Designing a minibinder against UPF0434 protein GX100_03340

The starting design is a 93-residue minibinder directed at UPF0434 protein GX100_03340, or possibly one domain of it.

Target sequence: MMINDGLLKILACPACHESVRVEGEKIVCTGCGRRYPIRDGIPIMLLDEAELPGEGPSGAAGASTDPDTETKVS

Starting binder sequence: SREVKRRVIRRVRRLLRTAREGTGEARREAKRQLRRILRVLAAAAGGGHGGINVEALENYDFTEEDERLLARIIERQIERLPDSAEAALRAIQ

In silico complex, binder last:
């Protein structure tokens, strides 16, 4: 089940009311960085379900912290 | 009570349908009522924000899939409301 761009514009962070975006299987606040689960394709926009920034996802997030993705010449 | 929550959920689903499929004043009225309901629900949950940008809801055309997802999102919020929200729910139904 896909959460399209239109729906994302209607959602807002329950904590700070800033805009949100999808990252993997989470809805992430662009203002405060709180992460909300998506269960069965349903965004759970509840403060009690929020995961604070800085946990787990930094290692898996798109910007590989393994710094040498481009220097792989050998 | 659960009966009041069920009535509010049913009303929200009907209003979402009208906001998507309706035209003219009926559609505009449905969006206004949704905005009012969402603000009441957020306040009943302890203040702050309810996870729905009510202003964007008025300005955006959403799809059938969006309608279904919004209904379930709001349903979960209503189901999680404390007993102290009973008066607010009765005002909505």
């Amino acid at each position: 089940m896909m959460i399209n761009d239109g729906l994302l514009k209607i959602l807002a962070c329950p904590a700070c009311h800033e805009s949100v975006r999808v990252e993997g299987e989470k809805i992430v606040c662009t203002g405060c960085g709180r992460r909300y689960p998506i269960r069965d394709g349903i965004p759970i926009m509840l403060l009690d379900e929020a995961e604070l920034p800085g946990e787990g996802p930094s290692g898996a997030a798109g910007a590989s912290t393994d710094p040498d993705t481009e220097t792989k010449v050998s | 009570s659960r009966e009041v929550k069920r009535r509010v959920i049913r009303r929200v689903r009907r209003l979402l349908r009208t906001a998507r499929e309706g035209t003219g004043e009926a559609r505009r009225e449905a969006k206004r009522q949704l905005r009012r309901i969402l603000r009441v629900l957020a306040a009943a949950a302890g203040g702050g924000h309810g996870g729905i940008n009510v202003e964007a809801l008025e300005n955006y055309d959403f799809t059938e899939e969006d309608e279904r997802l919004l209904a379930r999102i709001i349903e979960r919020q209503i189901e999680r409301l404390p007993d102290s929200a009973e008066a607010a729910l009765r005002a909505i139904q």

The binder meets the target with a long loop and its third helix. In the loop, H49 rests against target P14 and H17, while G51 and N53 form backbone hydrogen bonds with target A12 and I10. A56 and L57 also cover target I10, and Y60 lies against target K9. From the helix, L69, L70, R72, I73 and Q77 cover a hydrophobic strip made of target L7, I10, I42, P43 and L46. At either end, binder D66 hydrogen-bonds to target N4 and binder R80 forms a salt bridge with target E49.

Every structure and every change in binding described here is computed, not measured. Each variant makes substitutions in the best binder so far, called the incumbent, and is compared with it.

1. Bottom line on F62N and R80K: predicted binding is about the same. K80 keeps the arginine's salt bridge to target E49 and its contact with target L46, so either positive side chain appears to serve. Binder position 62 only grazes the target, before and after. The starting design remains the incumbent.

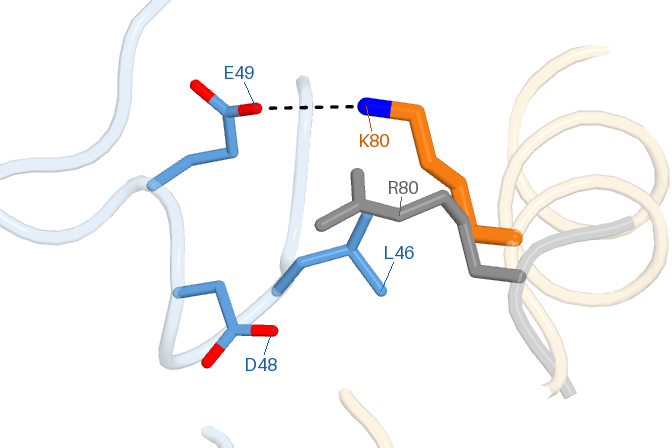
R80K beside target L46, D48 and E49, with the old side chain gray, the new one orange and the target's residues blue. Throughout, dashed lines are the polar contacts of just the one model drawn; the text follows the consensus of the predictions, so the two can differ.

2. With Y60E and I73F, the binder is predicted to hold the target less firmly. E60 gives up most of the tyrosine's contact with target K9, despite its complementary charge. F73 still meets target P43 and also reaches target M45. Lost loop packing or a poorly fitting ring could be responsible, and neither substitution is kept.

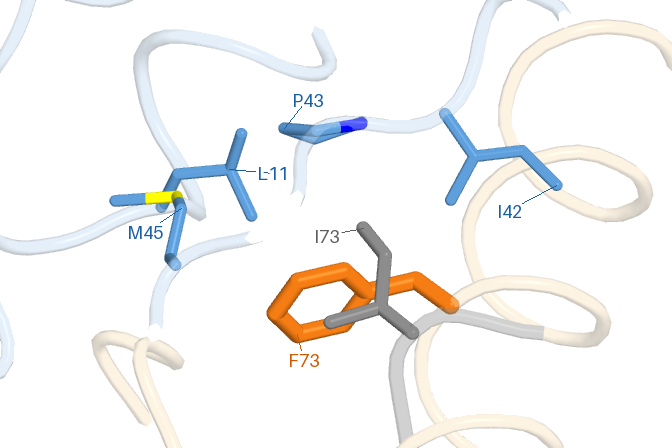
I73F with target L11, I42, P43 and M45.

3. The binder is altered by H49G and R68A, and its modelled grip stays much as it was. Glycine loses the histidine's packing against target P14 and H17 but hydrogen-bonds to both through its backbone, which may compensate. Binder position 68 makes no lasting contact as either residue. The incumbent stands.

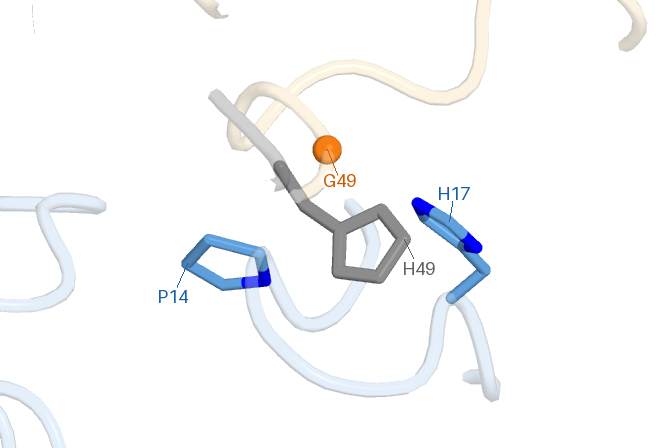
H49G near target P14 and H17, with the old binder laid onto the new pose.

4. Bottom line on I73P and R80E: far poorer predicted binding. The complex cannot be modelled reliably, so any explanation rests on chemistry. Proline tends to disrupt a helix, here where I73 meets target P43, and E80 would put a negative charge where arginine paired with target E49. Both are discarded.

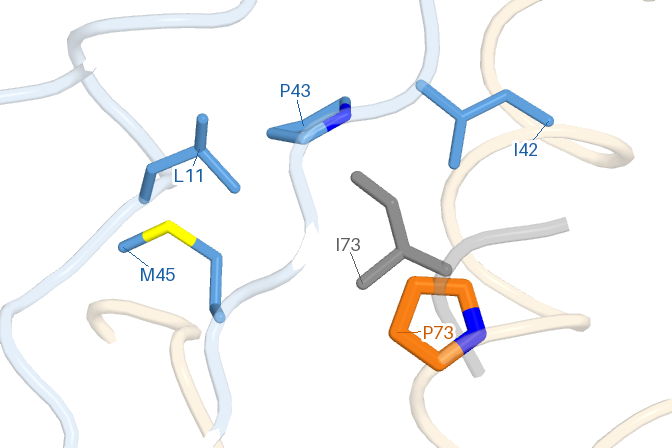
I73P with target L11, I42, P43 and M45.

5. With I52R and A56G, the binder is expected to hold the target less firmly. R52 settles against target A12, which isoleucine only brushed, while G56 largely loses alanine's contact with target I10. The backbone bonds from binder G51 and N53 to target A12 and I10 also disappear. New hydrogen bonds from binder H49 and Y60 apparently cannot make up for this, and the pair is dropped.

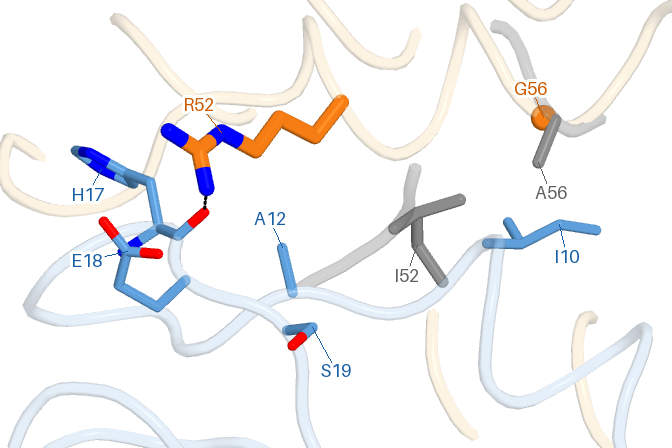
I52R and A56G near target I10, A12, H17, E18 and S19, with the old binder laid onto the new pose.

6. G51N and R72L alter the binder, leaving its predicted grip about as it was. N51 keeps the backbone bond to target A12, gains contact with target P14 and M45, and hydrogen-bonds to the latter's backbone. L72 lies against target I42, as arginine did. There is evidently room for a side chain at binder position 51, but the incumbent stays.

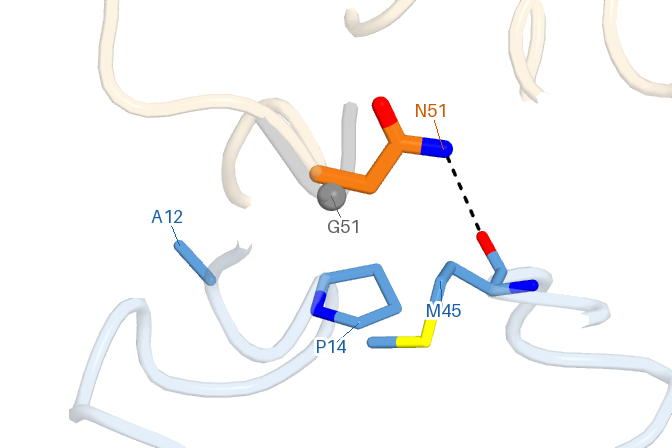
G51N with target A12, P14 and M45.

7. Bottom line on G50P and A56N: improved predicted binding. Where alanine met only target I10, N56 also lies against target K9 and hydrogen-bonds to its backbone. P50, like the glycine before it, touches the target only lightly, but proline restricts the backbone and may steady the loop. Either could explain the gain, and both enter the new incumbent.

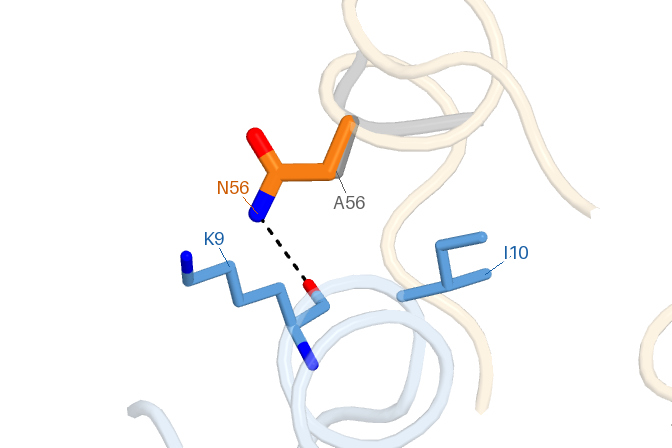
A56N with target K9 and I10.

8. With G48A and N53H, the modelled binder holds the target less firmly. A48 skims target P14 and L47 just as glycine did. H53 keeps the backbone bond to target I10 and adds contact with target A12, but binder N56 loses its packing against target K9. The larger residues may shift the loop, and neither is carried forward.

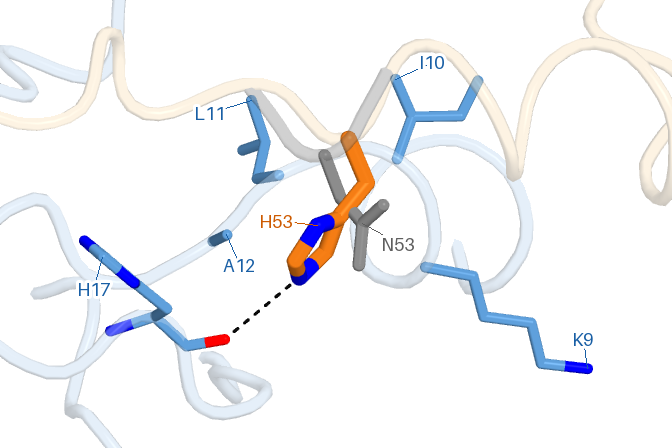
N53H with target K9, I10, L11, A12 and H17.

9. The binder is altered by I52W and I73Y, and its predicted grip is greatly loosened. No trustworthy arrangement of the complex emerges. Large aromatic rings replace one isoleucine at the edge of the interface and another resting on target P43. Crowding is plausible at either site, though no contacts are available to confirm it. The incumbent is unchanged.

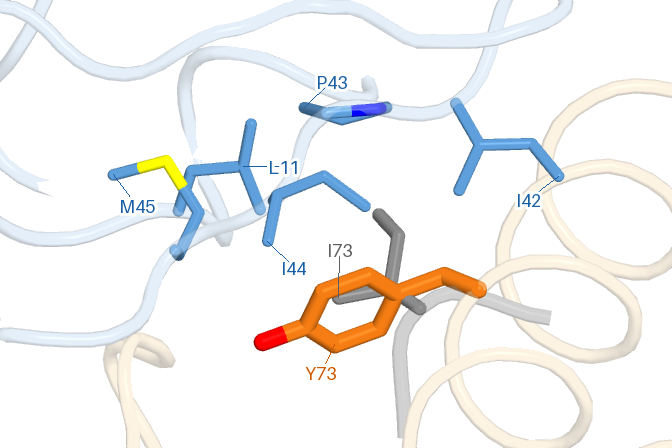
I73Y with target L11, I42, P43, I44 and M45.

10. Bottom line on I52E and L70F: poorer predicted binding. E52 turns a glancing contact with target H17 into packing and a hydrogen bond, and F70 adds target L11 to leucine's contacts with target L7 and I10. However, binder H49 loses its packing against target P14 and H17 and its backbone bond to the proline. The new contacts may come at the expense of more useful ones, and both substitutions are dropped.

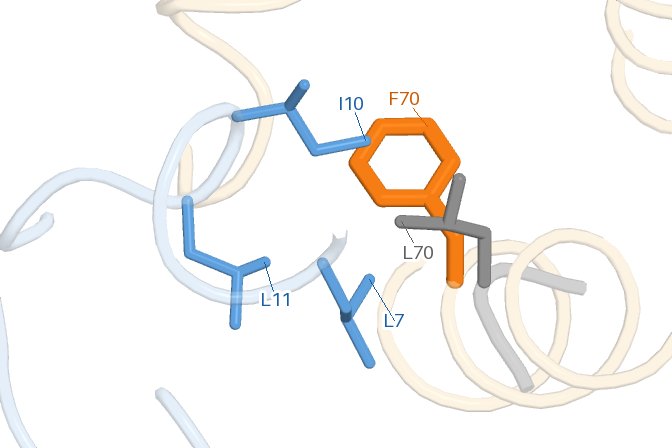
L70F with target L7, I10 and L11.

11. With H49R and L69M, the binder is predicted to hold the target more firmly. R49 retains the backbone bond to target P14 and adds a hydrogen bond to target H17, though it packs against fewer residues than histidine did. M69 covers target L7 and I42 like leucine, and its flexible chain may fit them better. Binder A45 also gains contact with target L46 and a backbone bond to target D48. The credit cannot be divided, and this variant becomes the incumbent.

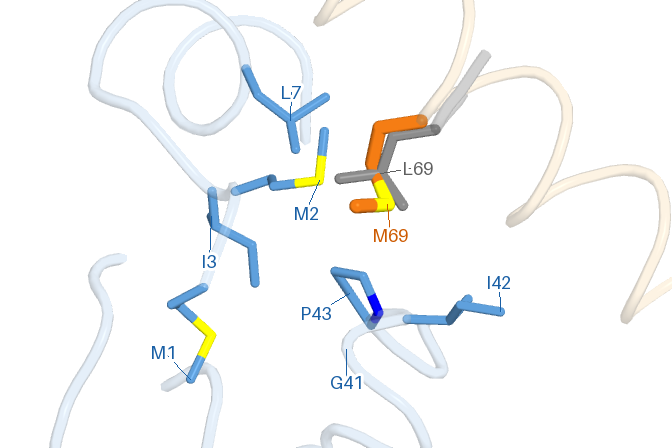
L69M with target M1, M2, I3, L7, G41, I42 and P43.

12. The binder is altered by A45K and L70I, which loosen its modelled grip. K45 trades alanine's backbone bond to target D48 for a salt bridge, an interaction often worth little when exposed to water. I70 meets target L7 and I10 as leucine did, but branching close to the backbone may suit this helical site less well. Neither is kept.

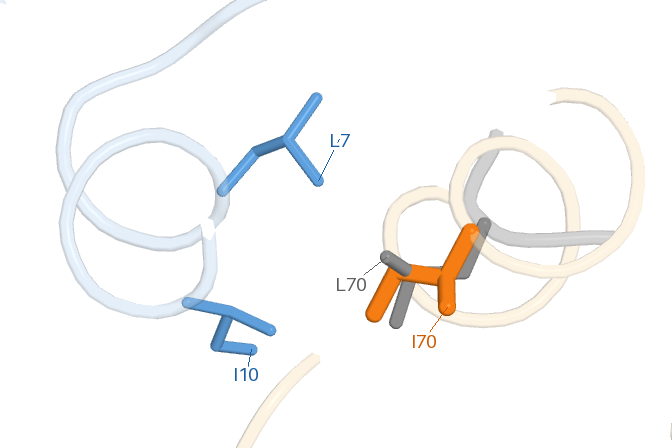
L70I with target L7 and I10.

13. Bottom line on A45M and E65H: predicted binding is essentially unaffected. The binder's new methionine stays against target L46 but lacks the backbone bond to target D48. H65 packs against target M2 and hydrogen-bonds to its backbone, whereas glutamate only grazed target N4. These changes may cancel or simply matter little, and the incumbent stands.

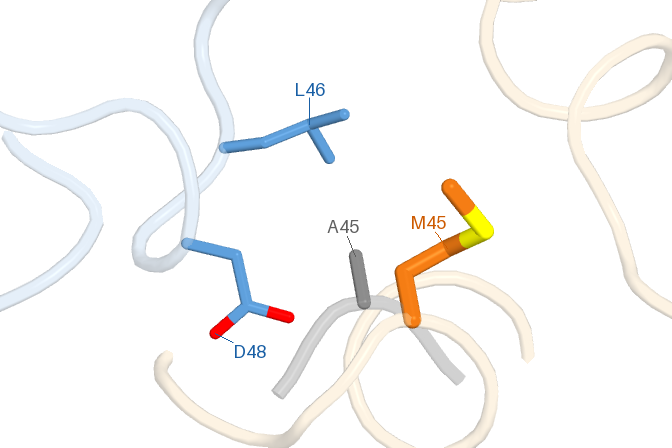
A45M with target L46 and D48.

14. With G48F and L70M, the binder is expected to hold the target far less firmly. F48 finds no lasting contact where glycine skimmed target P14 and L47. M70 keeps target I10 but loses target L7. Binder A45 and R49 also lose their backbone bonds to target D48 and P14. A disturbed loop, thinner hydrophobic packing or both could be the cause, and the pair is discarded.

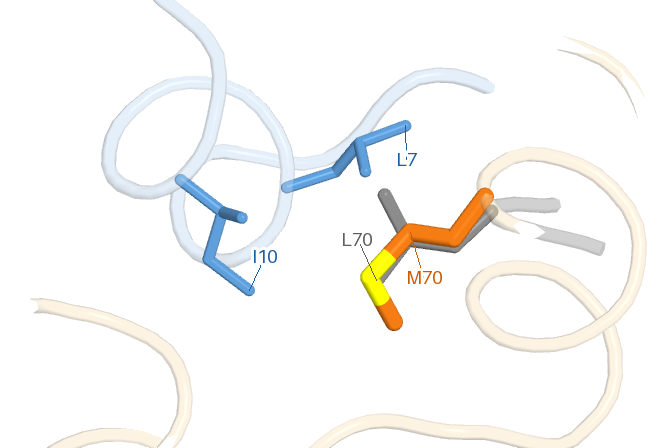
L70M with target L7 and I10.

15. G46Q and R72Y alter the binder, and its predicted grip is greatly loosened. Q46 lies against target D48, which glycine only brushed, and Y72 adds target M1 to the contact with target I42. Binder A45 loses its hold on target L46 and D48, but the contacts do not explain so large a decline. The incumbent stays.

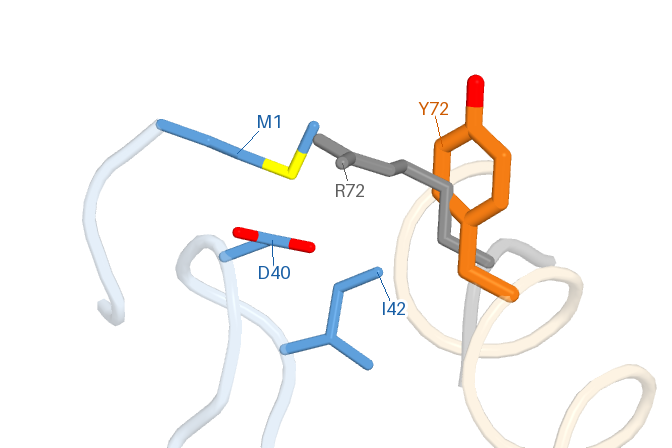
R72Y with target M1, D40 and I42.

16. Bottom line on G48S and L57V: poorer predicted binding. S48 sits closer against target P14 and L47 than glycine did, and V57 still meets target I10, while binder A45 again loses its contacts. Alanine, phenylalanine and serine at binder position 48 all accompany declines, suggesting that the loop needs glycine's backbone freedom, although each comes with a second substitution. Neither change is kept.

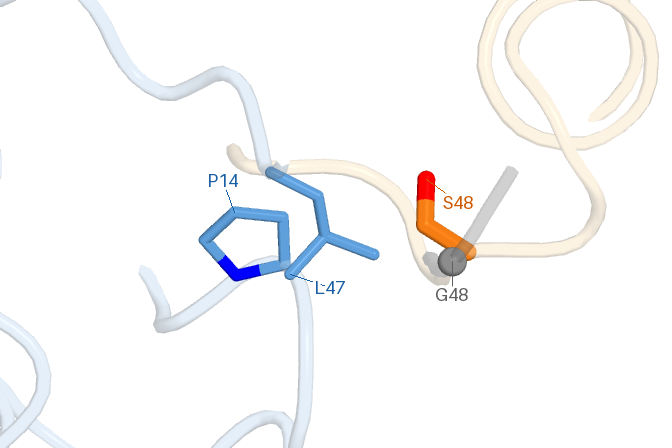
G48S with target P14 and L47.

17. With I52V and Q77H, the modelled binder holds the target less firmly. V52 stays at the margin, lightly touching target I10, L11 and now A12, and H77 meets target L46 as glutamine did. Binder A45 loses its contacts with target L46 and D48, but little else points to a cause. The incumbent is retained.

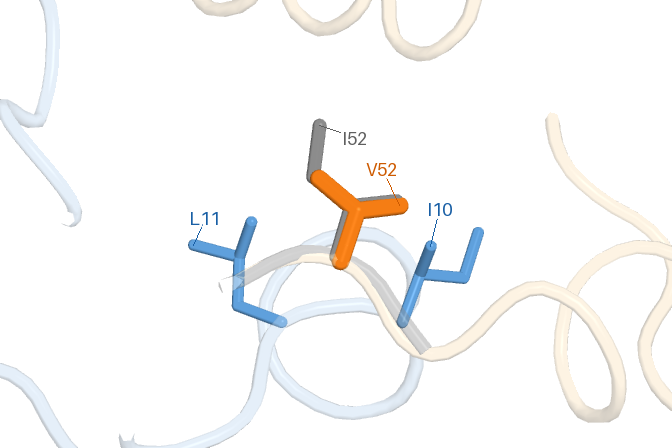
I52V with target I10 and L11.

18. The binder is altered by G51F and I52V, and its predicted grip is tightened. F51 preserves the backbone bond to target A12 and lays its ring against target L11, P14 and M45, a hydrophobic patch that glycine cannot fill. V52 remains marginal, while binder N53 gains hydrogen bonds to the backbone of target K9 and L11. The ring is the likelier contributor, though it is never tested alone. Binder A45 loses its contacts here too, so they appear dispensable. Both substitutions are kept.

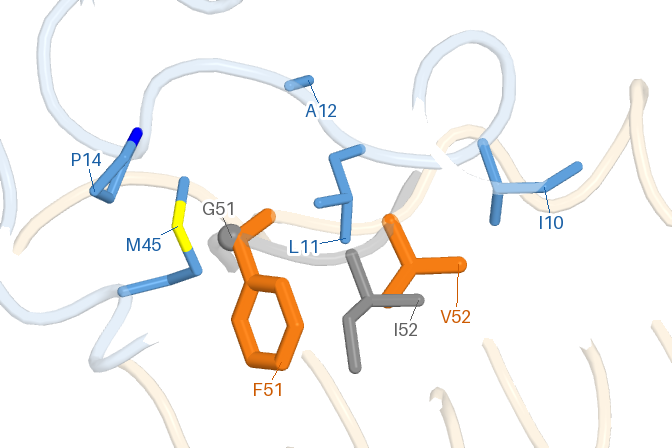
G51F and I52V with target I10, L11, A12, P14 and M45.

This last variant is the best overall. It carries H49R, G50P, G51F, I52V, A56N and L69M, has a confidently modelled interface, and is predicted to bind far better than the starting design.

Final binder sequence: SREVKRRVIRRVRRLLRTAREGTGEARREAKRQLRRILRVLAAAAGGGRPFVNVENLENYDFTEEDERMLARIIERQIERLPDSAEAALRAIQ

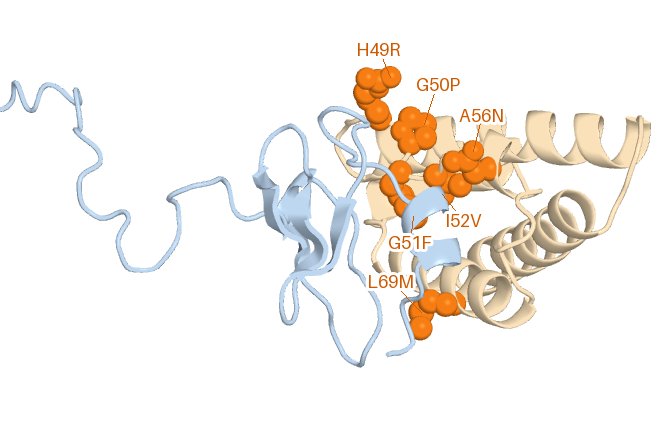
The final complex, with the target pale blue, the binder pale orange and the side chains that differ from the start as orange spheres.

The predictions favor a loop that hydrogen-bonds to the target's exposed backbone from K9 to C16. In the binder, this means asparagines at 53 and 56, arginine at 49 beside target H17, proline at 50, and an aromatic ring at 51 over target L11, P14 and M45. Binder L57 and F62 supply hydrophobic cover for target I10.

Along the binder's third helix, the predictions favor medium-sized, non-aromatic hydrophobic side chains: M69 and L70 against target L7, and I73 against target P43. Binder R72 and R76 lie against target I42, and binder Q77 against target L46. Charged partners line the edges, with binder D61 at target K9, binder D66 at target N4, and arginine or lysine at binder position 80 facing target E49.

Because substitutions come in pairs, the cautions are inferences. The predictions favor keeping binder G48 and L70, and probably G46. They argue against rings or proline at binder position 73, bulky or charged residues at 52, and a negative charge at 80. Extra contacts alone are a poor guide, especially when they come at the cost of the loop's backbone bonds to target I10, A12 and P14.